A binder for the Longitudinals lacking protein-like protein of Chrysomelidae faced two chemical tasks at this site: satisfying the backbone hydrogen bonds of an exposed strand, and covering the partly greasy helical surface beside it. All structures and binding effects described here were computed, and none is an experimental finding.

Target sequence: MEDSELFGLRWDNYQSNLAASLYSLYKDMELCDVTISADGKSLRAHKNVLSVCSPYFKELFMANPGKDTTIILHGVDYNTLCSILEFIYQGEVTICQEEYEQFIRVAETLKLQGPTNNSSSLSSVNWIYNIGFTFIKM

The starting binder, 82 residues long: GKMTPEEAERELAELARELFEKSERGEITEEDRARLMQAQIRLSRASGIIVIFEGMTLEEADQVIEDAKTGKLRELARKARQ

This is the structural model for those sequences.
């Protein structure tokens, strides 16, 4: 019997296409398994996406793998919550100066990470600045 | 032992208030973070609720404790799911 031939197949732009598809699921509220509330308003999201971007959420979700979870953010404006989720799903966000300080504090609490994170657990603000977090003043 | 949702809510709220005061003095330790994570886990197991506190005054923290005593956190979670 002759040796089998091997064929290499590539999905061009796979990583960007996958990210865009996950964002579409979020915008359409499809396959969501977590509800997040701030300021009396809520939205739906995906535990797996939150977990890969936030070690804080990953630890919480792994400890209780229940099918549906509700997260309540006390002291957080709804616009800040929306900006956090845009950042998680898109890797970038534009926020006004008035929201910047709260956004950074929430991101620090969630331990949001980028691809080149230096793993000091006490300096998450530096993580955001050091991993290419972009803030555009209005 | 299993905790009721009310007991878990109260435990978390009281711990968060304690740690907020320590945080303002720059005194938070890794043991404190572990205590907070465990309280969050207990609440999540008891109720499916995760509560995150940001930028609260002591007055607001006291209100969260009162809300935990009266089941308000569970009501907020129920409304959020609508």
């Amino acid at each position: 019997m002759e040796d089998s031939e091997l064929f290499g197949l590539r999905w061009d732009n796979y990583q960007s296409n996958l990210a865009a598809s996950l964002y579409s699921l979020y915008k359409d509220m499809e396959l969501c398994d977590v509800t997040i509330s701030a300021d009396g308003k809520s939205l739906r999201a995906h535990k797996n996406v939150l977990s890969v971007c936030s070690p804080y959420f990953k630890e919480l979700f792994m400890a209780n793998p229940g099918k549906d979870t509700t997260i309540i953010l006390h002291g957080v404006d709804y616009n800040t919550l929306c900006s956090i989720l845009e950042f998680i799903y898109q890797g970038e966000v534009t926020i006004c100066q008035e929201e910047y300080e709260q956004f950074i504090r929430v991101a620090e609490t969630l331990k949001l990470q980028g691809p080149t994170n230096n793993s000091s657990s006490l300096s998450s603000v530096n993580w955001i600045y050091n991993i290419g977090f972009t803030f555009i003043k209005m | 032992g299993k905790m009721t949702p009310e007991e878990a809510e109260r435990e978390l709220a009281e711990l968060a208030r304690e740690l907020f005061e320590k945080s303002e003095r720059g005194e938070i330790t890794e043991e404190d973070r572990a205590r907070l994570m465990q309280a969050q886990i207990r609440l999540s197991r008891a109720s499916g609720i995760i509560v995150i506190f940001e930028g609260m005054t002591l007055e607001e923290a006291d209100q969260v404790i009162e809300d935990a005593k009266t089941g308000k956190l569970r009501e907020l979670a129920r409304k959020a799911r609508q």

At the outset, the binder's strand paired with target Thr70, Ile72 and His74, while its second helix lay against the target from Tyr56 to Asn64.

## Round 1: positions 53 and 77

The binder's phenylalanine 53 and alanine 77 both went to leucine, and the variant seemed, in the prediction, to bind far less strongly than the starting design. Phe53 had rested on target His74, and Ala77 on target Thr70. No reliable pose remained to show whether the lost ring or the added bulk was responsible.

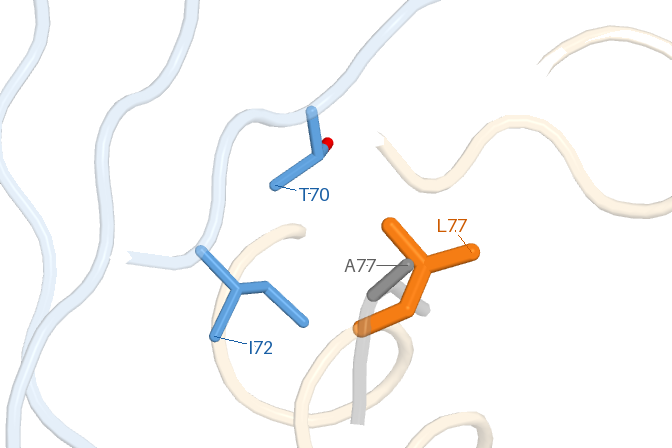
Alanine 77 to leucine near target Thr70 and Ile72, with the old side chain gray, the new one orange and target residues blue. Throughout, dashed lines are the polar contacts of just the one model drawn; only those that persist from model to model count as bonds in the text.

## Round 2: position 80

Changing alanine 80 to leucine made essentially no difference to predicted binding. The backbone of Ala80 had hydrogen-bonded to target Ser42, whereas leucine lay against Ser37 and Ser42. These small polar residues probably offered a hydrocarbon little reward, and alanine stayed.

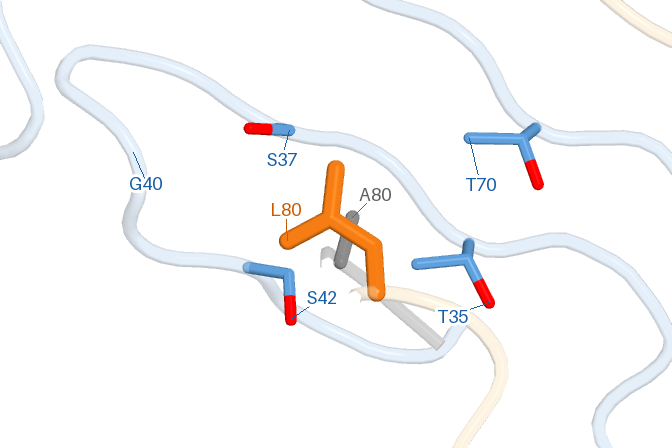
Alanine 80 to leucine beside target Ser37 and Ser42.

## Round 3: position 54

The expected effect of glutamate 54 to tryptophan on affinity was detrimental. Like glutamate, tryptophan bonded to the target's His74 backbone and Thr109 and touched Val76, Arg105 and Val106. It also reached target Leu73, so the contacts did not explain the decline.

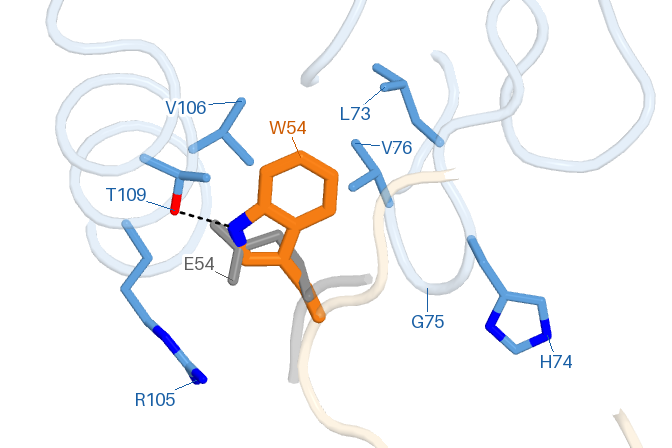
Glutamate 54 to tryptophan among target Leu73, Val76, Arg105, Val106 and Thr109.

## Round 4: positions 41 and 80

When isoleucine 41 went to arginine and alanine 80 to glycine, modelled affinity fell steeply. Ile41 had covered target Ala63, and Ala80 had bonded to target Ser42; the variant found no dependable placement. A charge over a nonpolar contact or a helix loosened by glycine could each have contributed.

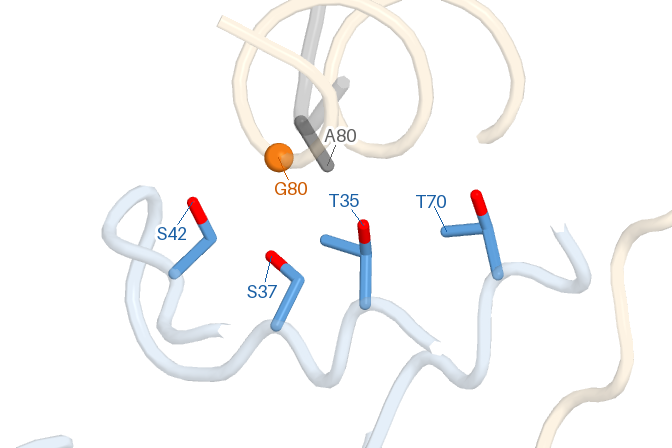
Alanine 80 to glycine near target Ser37 and Ser42.

## Round 5: position 37

With methionine 37 changed to glutamine, the binder was predicted to hold the target less well. Methionine had spread across target Tyr56, Glu59 and Leu60. Glutamine only hydrogen-bonded to Glu59, and the pose shifted, suggesting that a polar bond was poor compensation for nonpolar coverage.

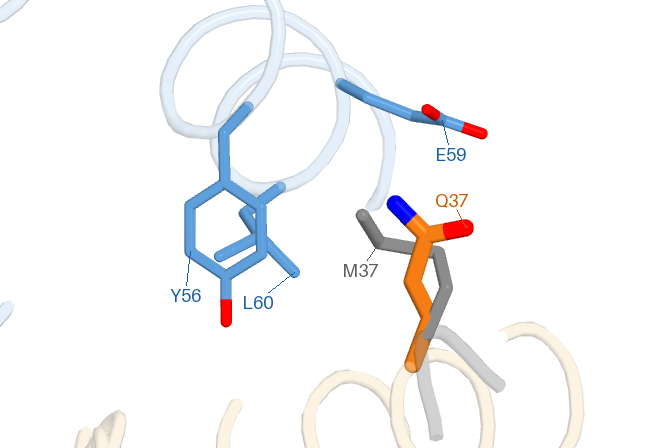
Methionine 37 to glutamine beside target Tyr56, Glu59 and Leu60.

## Round 6: positions 45 and 81

All told, changing arginines 45 and 81 to glutamate weakened computed binding. Glu81 preserved a hydrogen bond to target Thr70, but Glu45 lost arginine's bond to the target's Ala63 backbone and only grazed Asn64. The pose moved, and binder Ser44 lost its backbone bond to Asn64. Position 45 was the likelier cause, since a carboxylate cannot donate a hydrogen bond to a carbonyl.

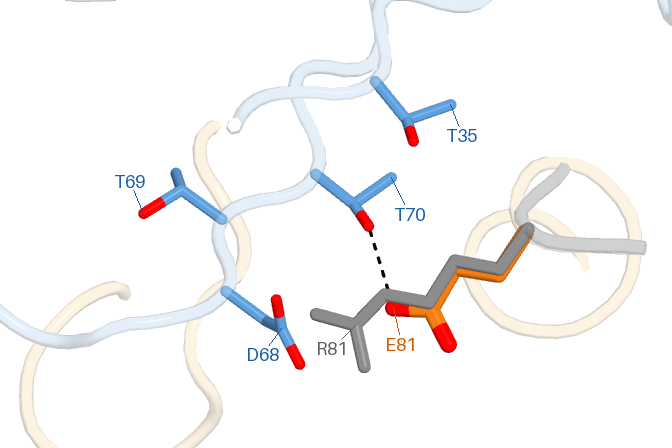
Arginine 81 to glutamate near target Thr70.

## Round 7: positions 33 and 54

The variant with arginine 33 to glutamine and glutamate 54 to arginine appeared, by prediction, to bind less strongly than the best design so far. Position 33, previously without a stable partner, brushed target Lys111. Arg54 reached target Gly75 and Gln102 but gave up Arg105, Val106 and Thr109. Repulsion from Arg105 was possible, although neither edit was tested alone.

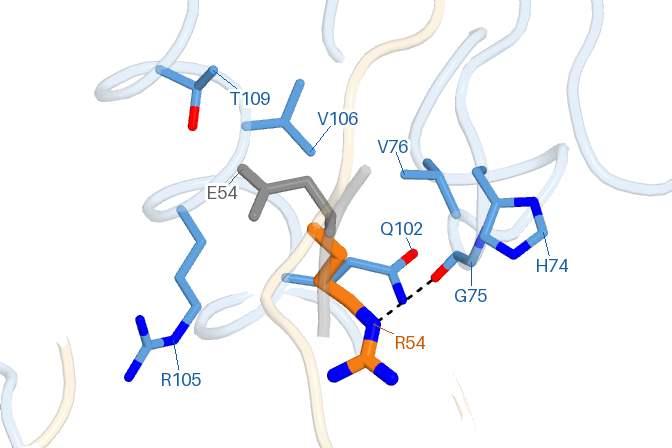
Glutamate 54 to arginine near target Gly75, Gln102 and Arg105.

## Round 8: positions 37 and 45

Methionine 37 to leucine with arginine 45 to histidine made predicted binding much worse. The original pair had gripped the target at Tyr56, Glu59, Leu60, Ala63 and Asn64, and no trustworthy pose survived their replacement. Both new side chains had less reach, which may have mattered.

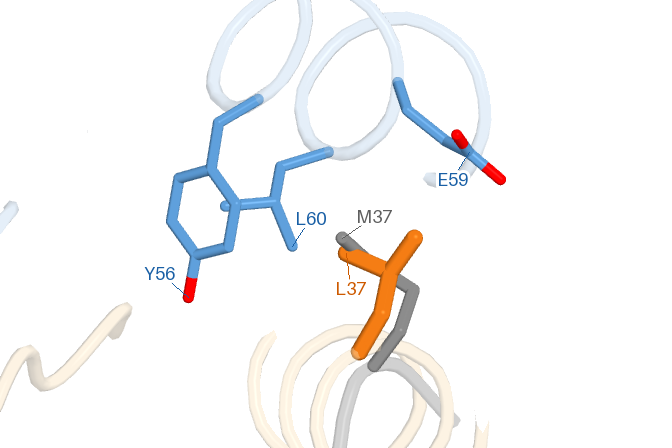
Methionine 37 to leucine beside target Tyr56, Glu59 and Leu60.

## Round 9: positions 52 and 80

Isoleucine 52 to glutamine with alanine 80 to valine was strongly detrimental to expected affinity. No convincing complex formed. Ile52 had nestled against target Tyr56, Phe57 and Leu73, an unfavorable setting for an amide. Since position 80, beside target Ser42, had tolerated leucine, suspicion fell mainly on glutamine.

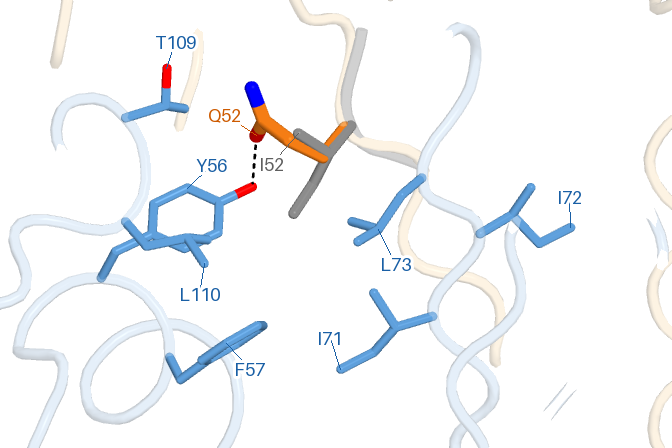
Isoleucine 52 to glutamine among target Tyr56, Phe57 and Leu73.

## Round 10: position 45

Where arginine 45 alone went to isoleucine, computed affinity dropped sharply. The binder no longer settled into a clear pose. Isoleucine's side chain could not reproduce the hydrogen bond to the target's Ala63 backbone, supporting the inference that this position needed a long donor.

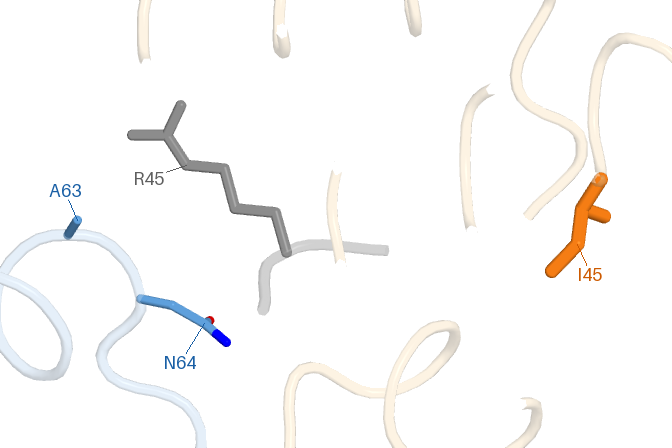
Arginine 45 to isoleucine near target Ala63 and Asn64, with the variant laid onto the earlier pose.

## Round 11: position 41

With isoleucine 41 changed to threonine, the binder was expected to bind far worse. Its placement became uncertain. Threonine retains isoleucine's branching but is smaller and carries a hydroxyl, so the contact with target Ala63 apparently depended on nonpolar bulk.

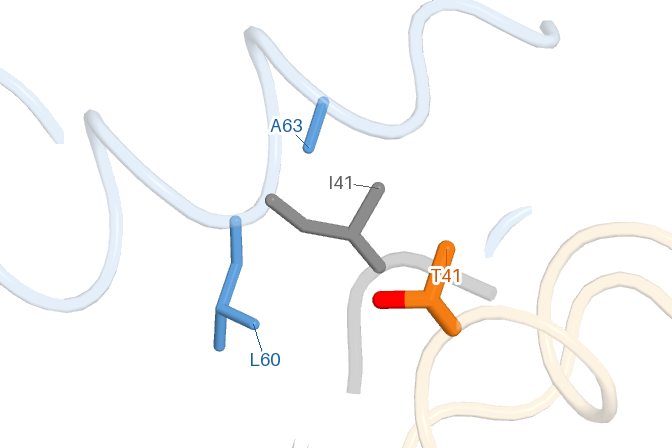
Isoleucine 41 to threonine beside target Leu60 and Ala63.

## Round 12: positions 57 and 68

Taken together, threonine 57 to serine and alanine 68 to tyrosine strengthened predicted binding greatly. Neither position had made a lasting contact before. Tyr68 now hydrogen-bonded to target His74, while Ser57 skimmed target Ile136 and Met138. Binder Phe20, Ser23 and Arg33 also met the target's C-terminal stretch, although binder Ile49 lost target Ile72 and Glu54 lost its bond to target Thr109.

Tyrosine's reach offered a plausible explanation, but the edits were not separated. Both were carried forward in the best design so far.

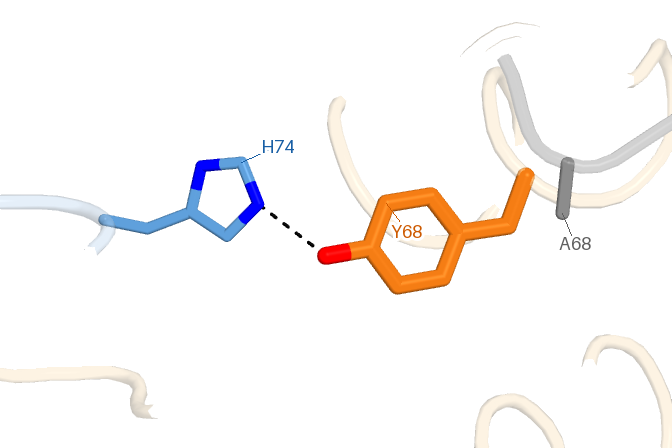
Alanine 68 to tyrosine beside target His74.

## Round 13: positions 44 and 54

Serine 44 and glutamate 54 both went to aspartate, and modelled binding seemed weaker than for the best design so far. The binder adopted a different pose. Position 44 exchanged its bonds to target Asn64 for one to Tyr56. Position 54 abandoned the target's His74 backbone and a salt bridge with Arg105, landing by Gly66 and Thr69. Either edit could have displaced the binder.

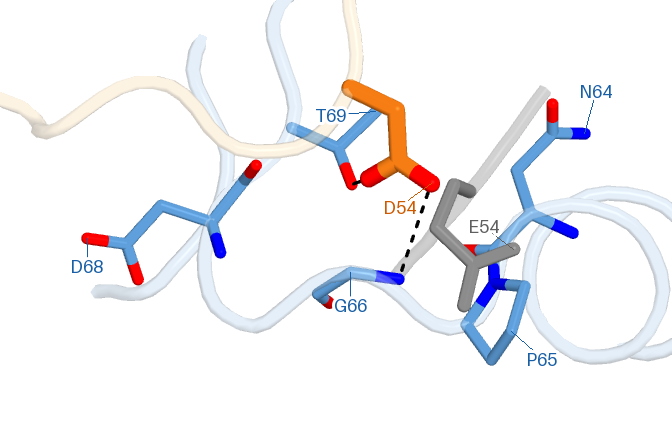
Glutamate 54 to aspartate near target Gly66 and Thr69, with the old binder laid onto the new pose.

## Round 14: position 56

Methionine 56 to lysine made the binder a poorer predicted partner. Methionine had leaned on target His74 and paired with the Ile136 backbone; lysine touched Met138 instead. Despite new contacts elsewhere, binder Tyr68 lost its bond to His74, hinting that methionine helped organize this cluster.

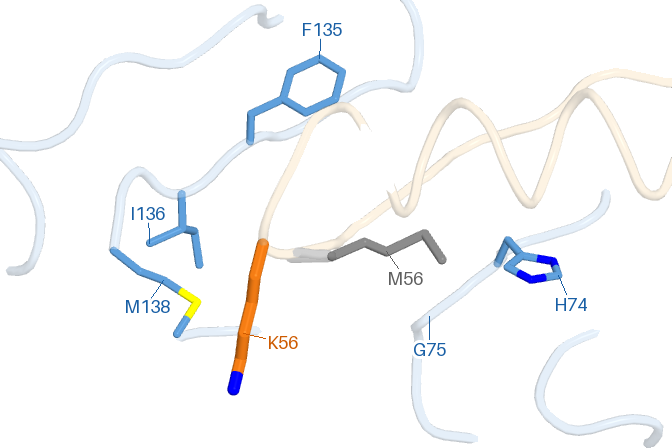
Methionine 56 to lysine near target His74, Ile136 and Met138.

## Round 15: position 54

The expected effect of glutamate 54 to alanine on affinity was beneficial. Alanine surrendered the salt bridge with target Arg105 and contacts with Val76, Val106 and Thr134, yet its backbone kept the bond to His74 and accepted one from Arg105. Binder Ile52 gained target Ile71, while several contacts with the target's C-terminal stretch disappeared. A small neutral side chain perhaps let the strand seat better. This became the best design so far.

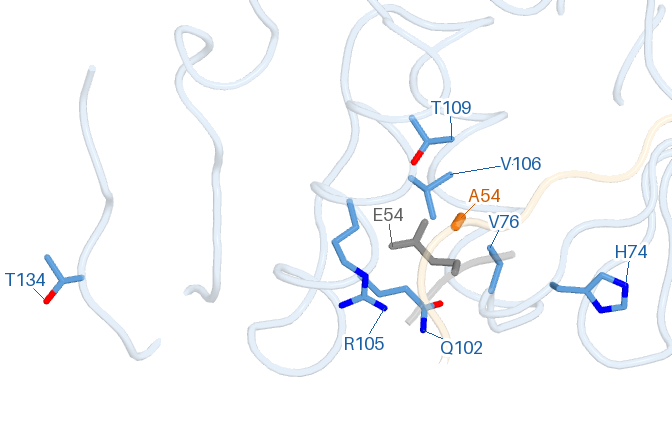
Glutamate 54 to alanine near target His74 and Arg105.

## Round 16: positions 41 and 51

When isoleucine 41 went to methionine and valine 51 to tyrosine, predicted affinity plunged. Ile41 had contacted target Ala63, while Val51 had only brushed target Ile72 and His74. Without a credible pose, a poor methionine fit could not be distinguished from crowding by tyrosine.

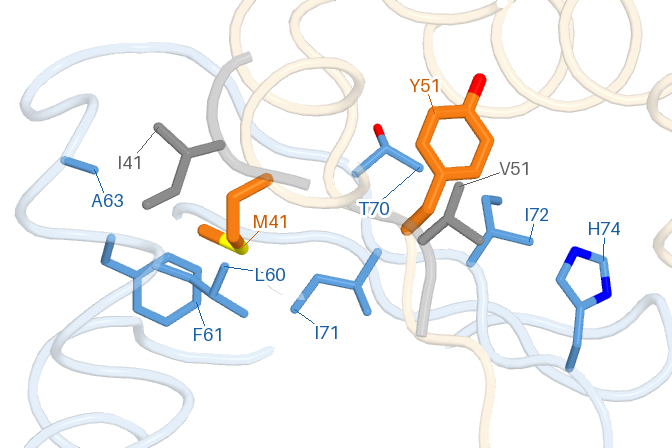
Isoleucine 41 to methionine and valine 51 to tyrosine near target Ala63, Ile72 and His74, with the variant laid onto the earlier pose.

## Round 17: position 54

With alanine 54 changed to leucine, the binder was modelled as binding less well. Leucine retained the backbone bond to target His74 and added packing against Val76, Val106 and Thr109, but lost the bond to Arg105. As with tryptophan, more contact did not help, suggesting that bulk was unwelcome here.

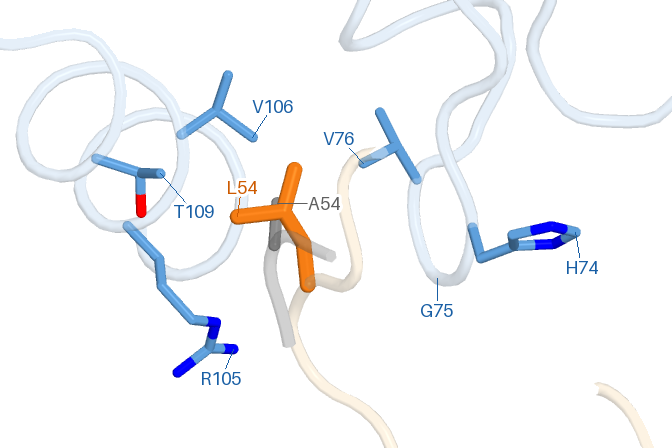
Alanine 54 to leucine among target Val76, Val106 and Thr109.

## Round 18: positions 56 and 80

Overall, methionine 56 to asparagine with alanine 80 to leucine weakened computed binding greatly. Leu80 again traded a bond to target Ser42 for packing on Ser37 and Ser42. Asn56 left target His74 and scarcely reached Arg105; binder Tyr68 also lost His74, though binder Gln63 moved against it. Leucine's earlier neutrality and the lysine result both implicated the loss of methionine.

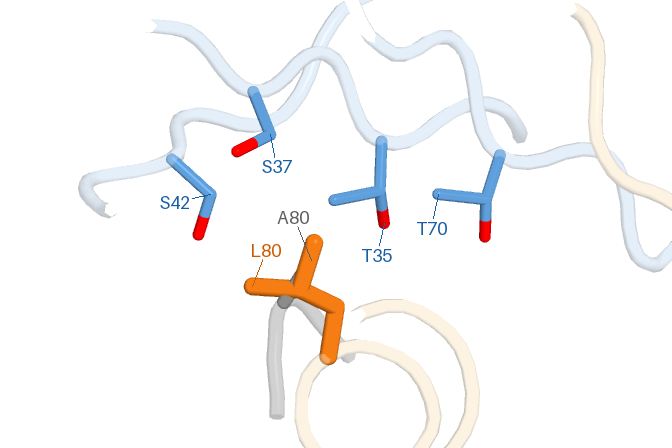
Alanine 80 to leucine near target Ser37 and Ser42.

## What the target favored

The best design came from round 15 and carried glutamate 54 to alanine, threonine 57 to serine and alanine 68 to tyrosine. It had a confidently modelled interface and was predicted to bind far better than the start.

Final sequence: GKMTPEEAERELAELARELFEKSERGEITEEDRARLMQAQIRLSRASGIIVIFAGMSLEEADQVIEDYKTGKLRELARKARQ

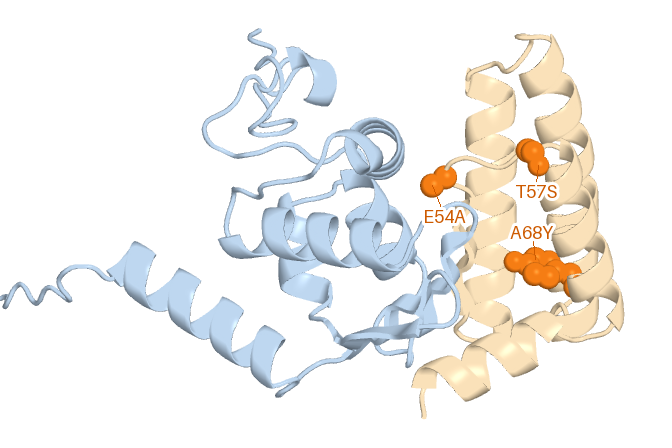
The final complex, with the target pale blue, the binder pale orange and side chains that differ from the start as orange spheres.

The predictions favored a binder strand paired with target Thr70, Ile72 and His74, with binder Ile50 and Ile52 against the neighboring hydrophobic residues. At its end, position 54 did best small and neutral. Target His74 was best surrounded by aromatic or nonpolar side chains, supplied by binder Phe53, Met56, Val64 and Tyr68.

Along the binder's second helix, they favored flexible, nonpolar Met37 over target Tyr56 and Leu60, hydrophobic Ile41 on target Ala63, and a long donor, Arg45, for that residue's backbone. Binder Gln40 and Ser44 added hydrogen bonds to target Tyr56 and Asn64.

The predictions argued against polar replacements at binder positions 37, 41, 56 and probably 52, against losing arginine at 45, and against bulk at 54, even when it added contacts.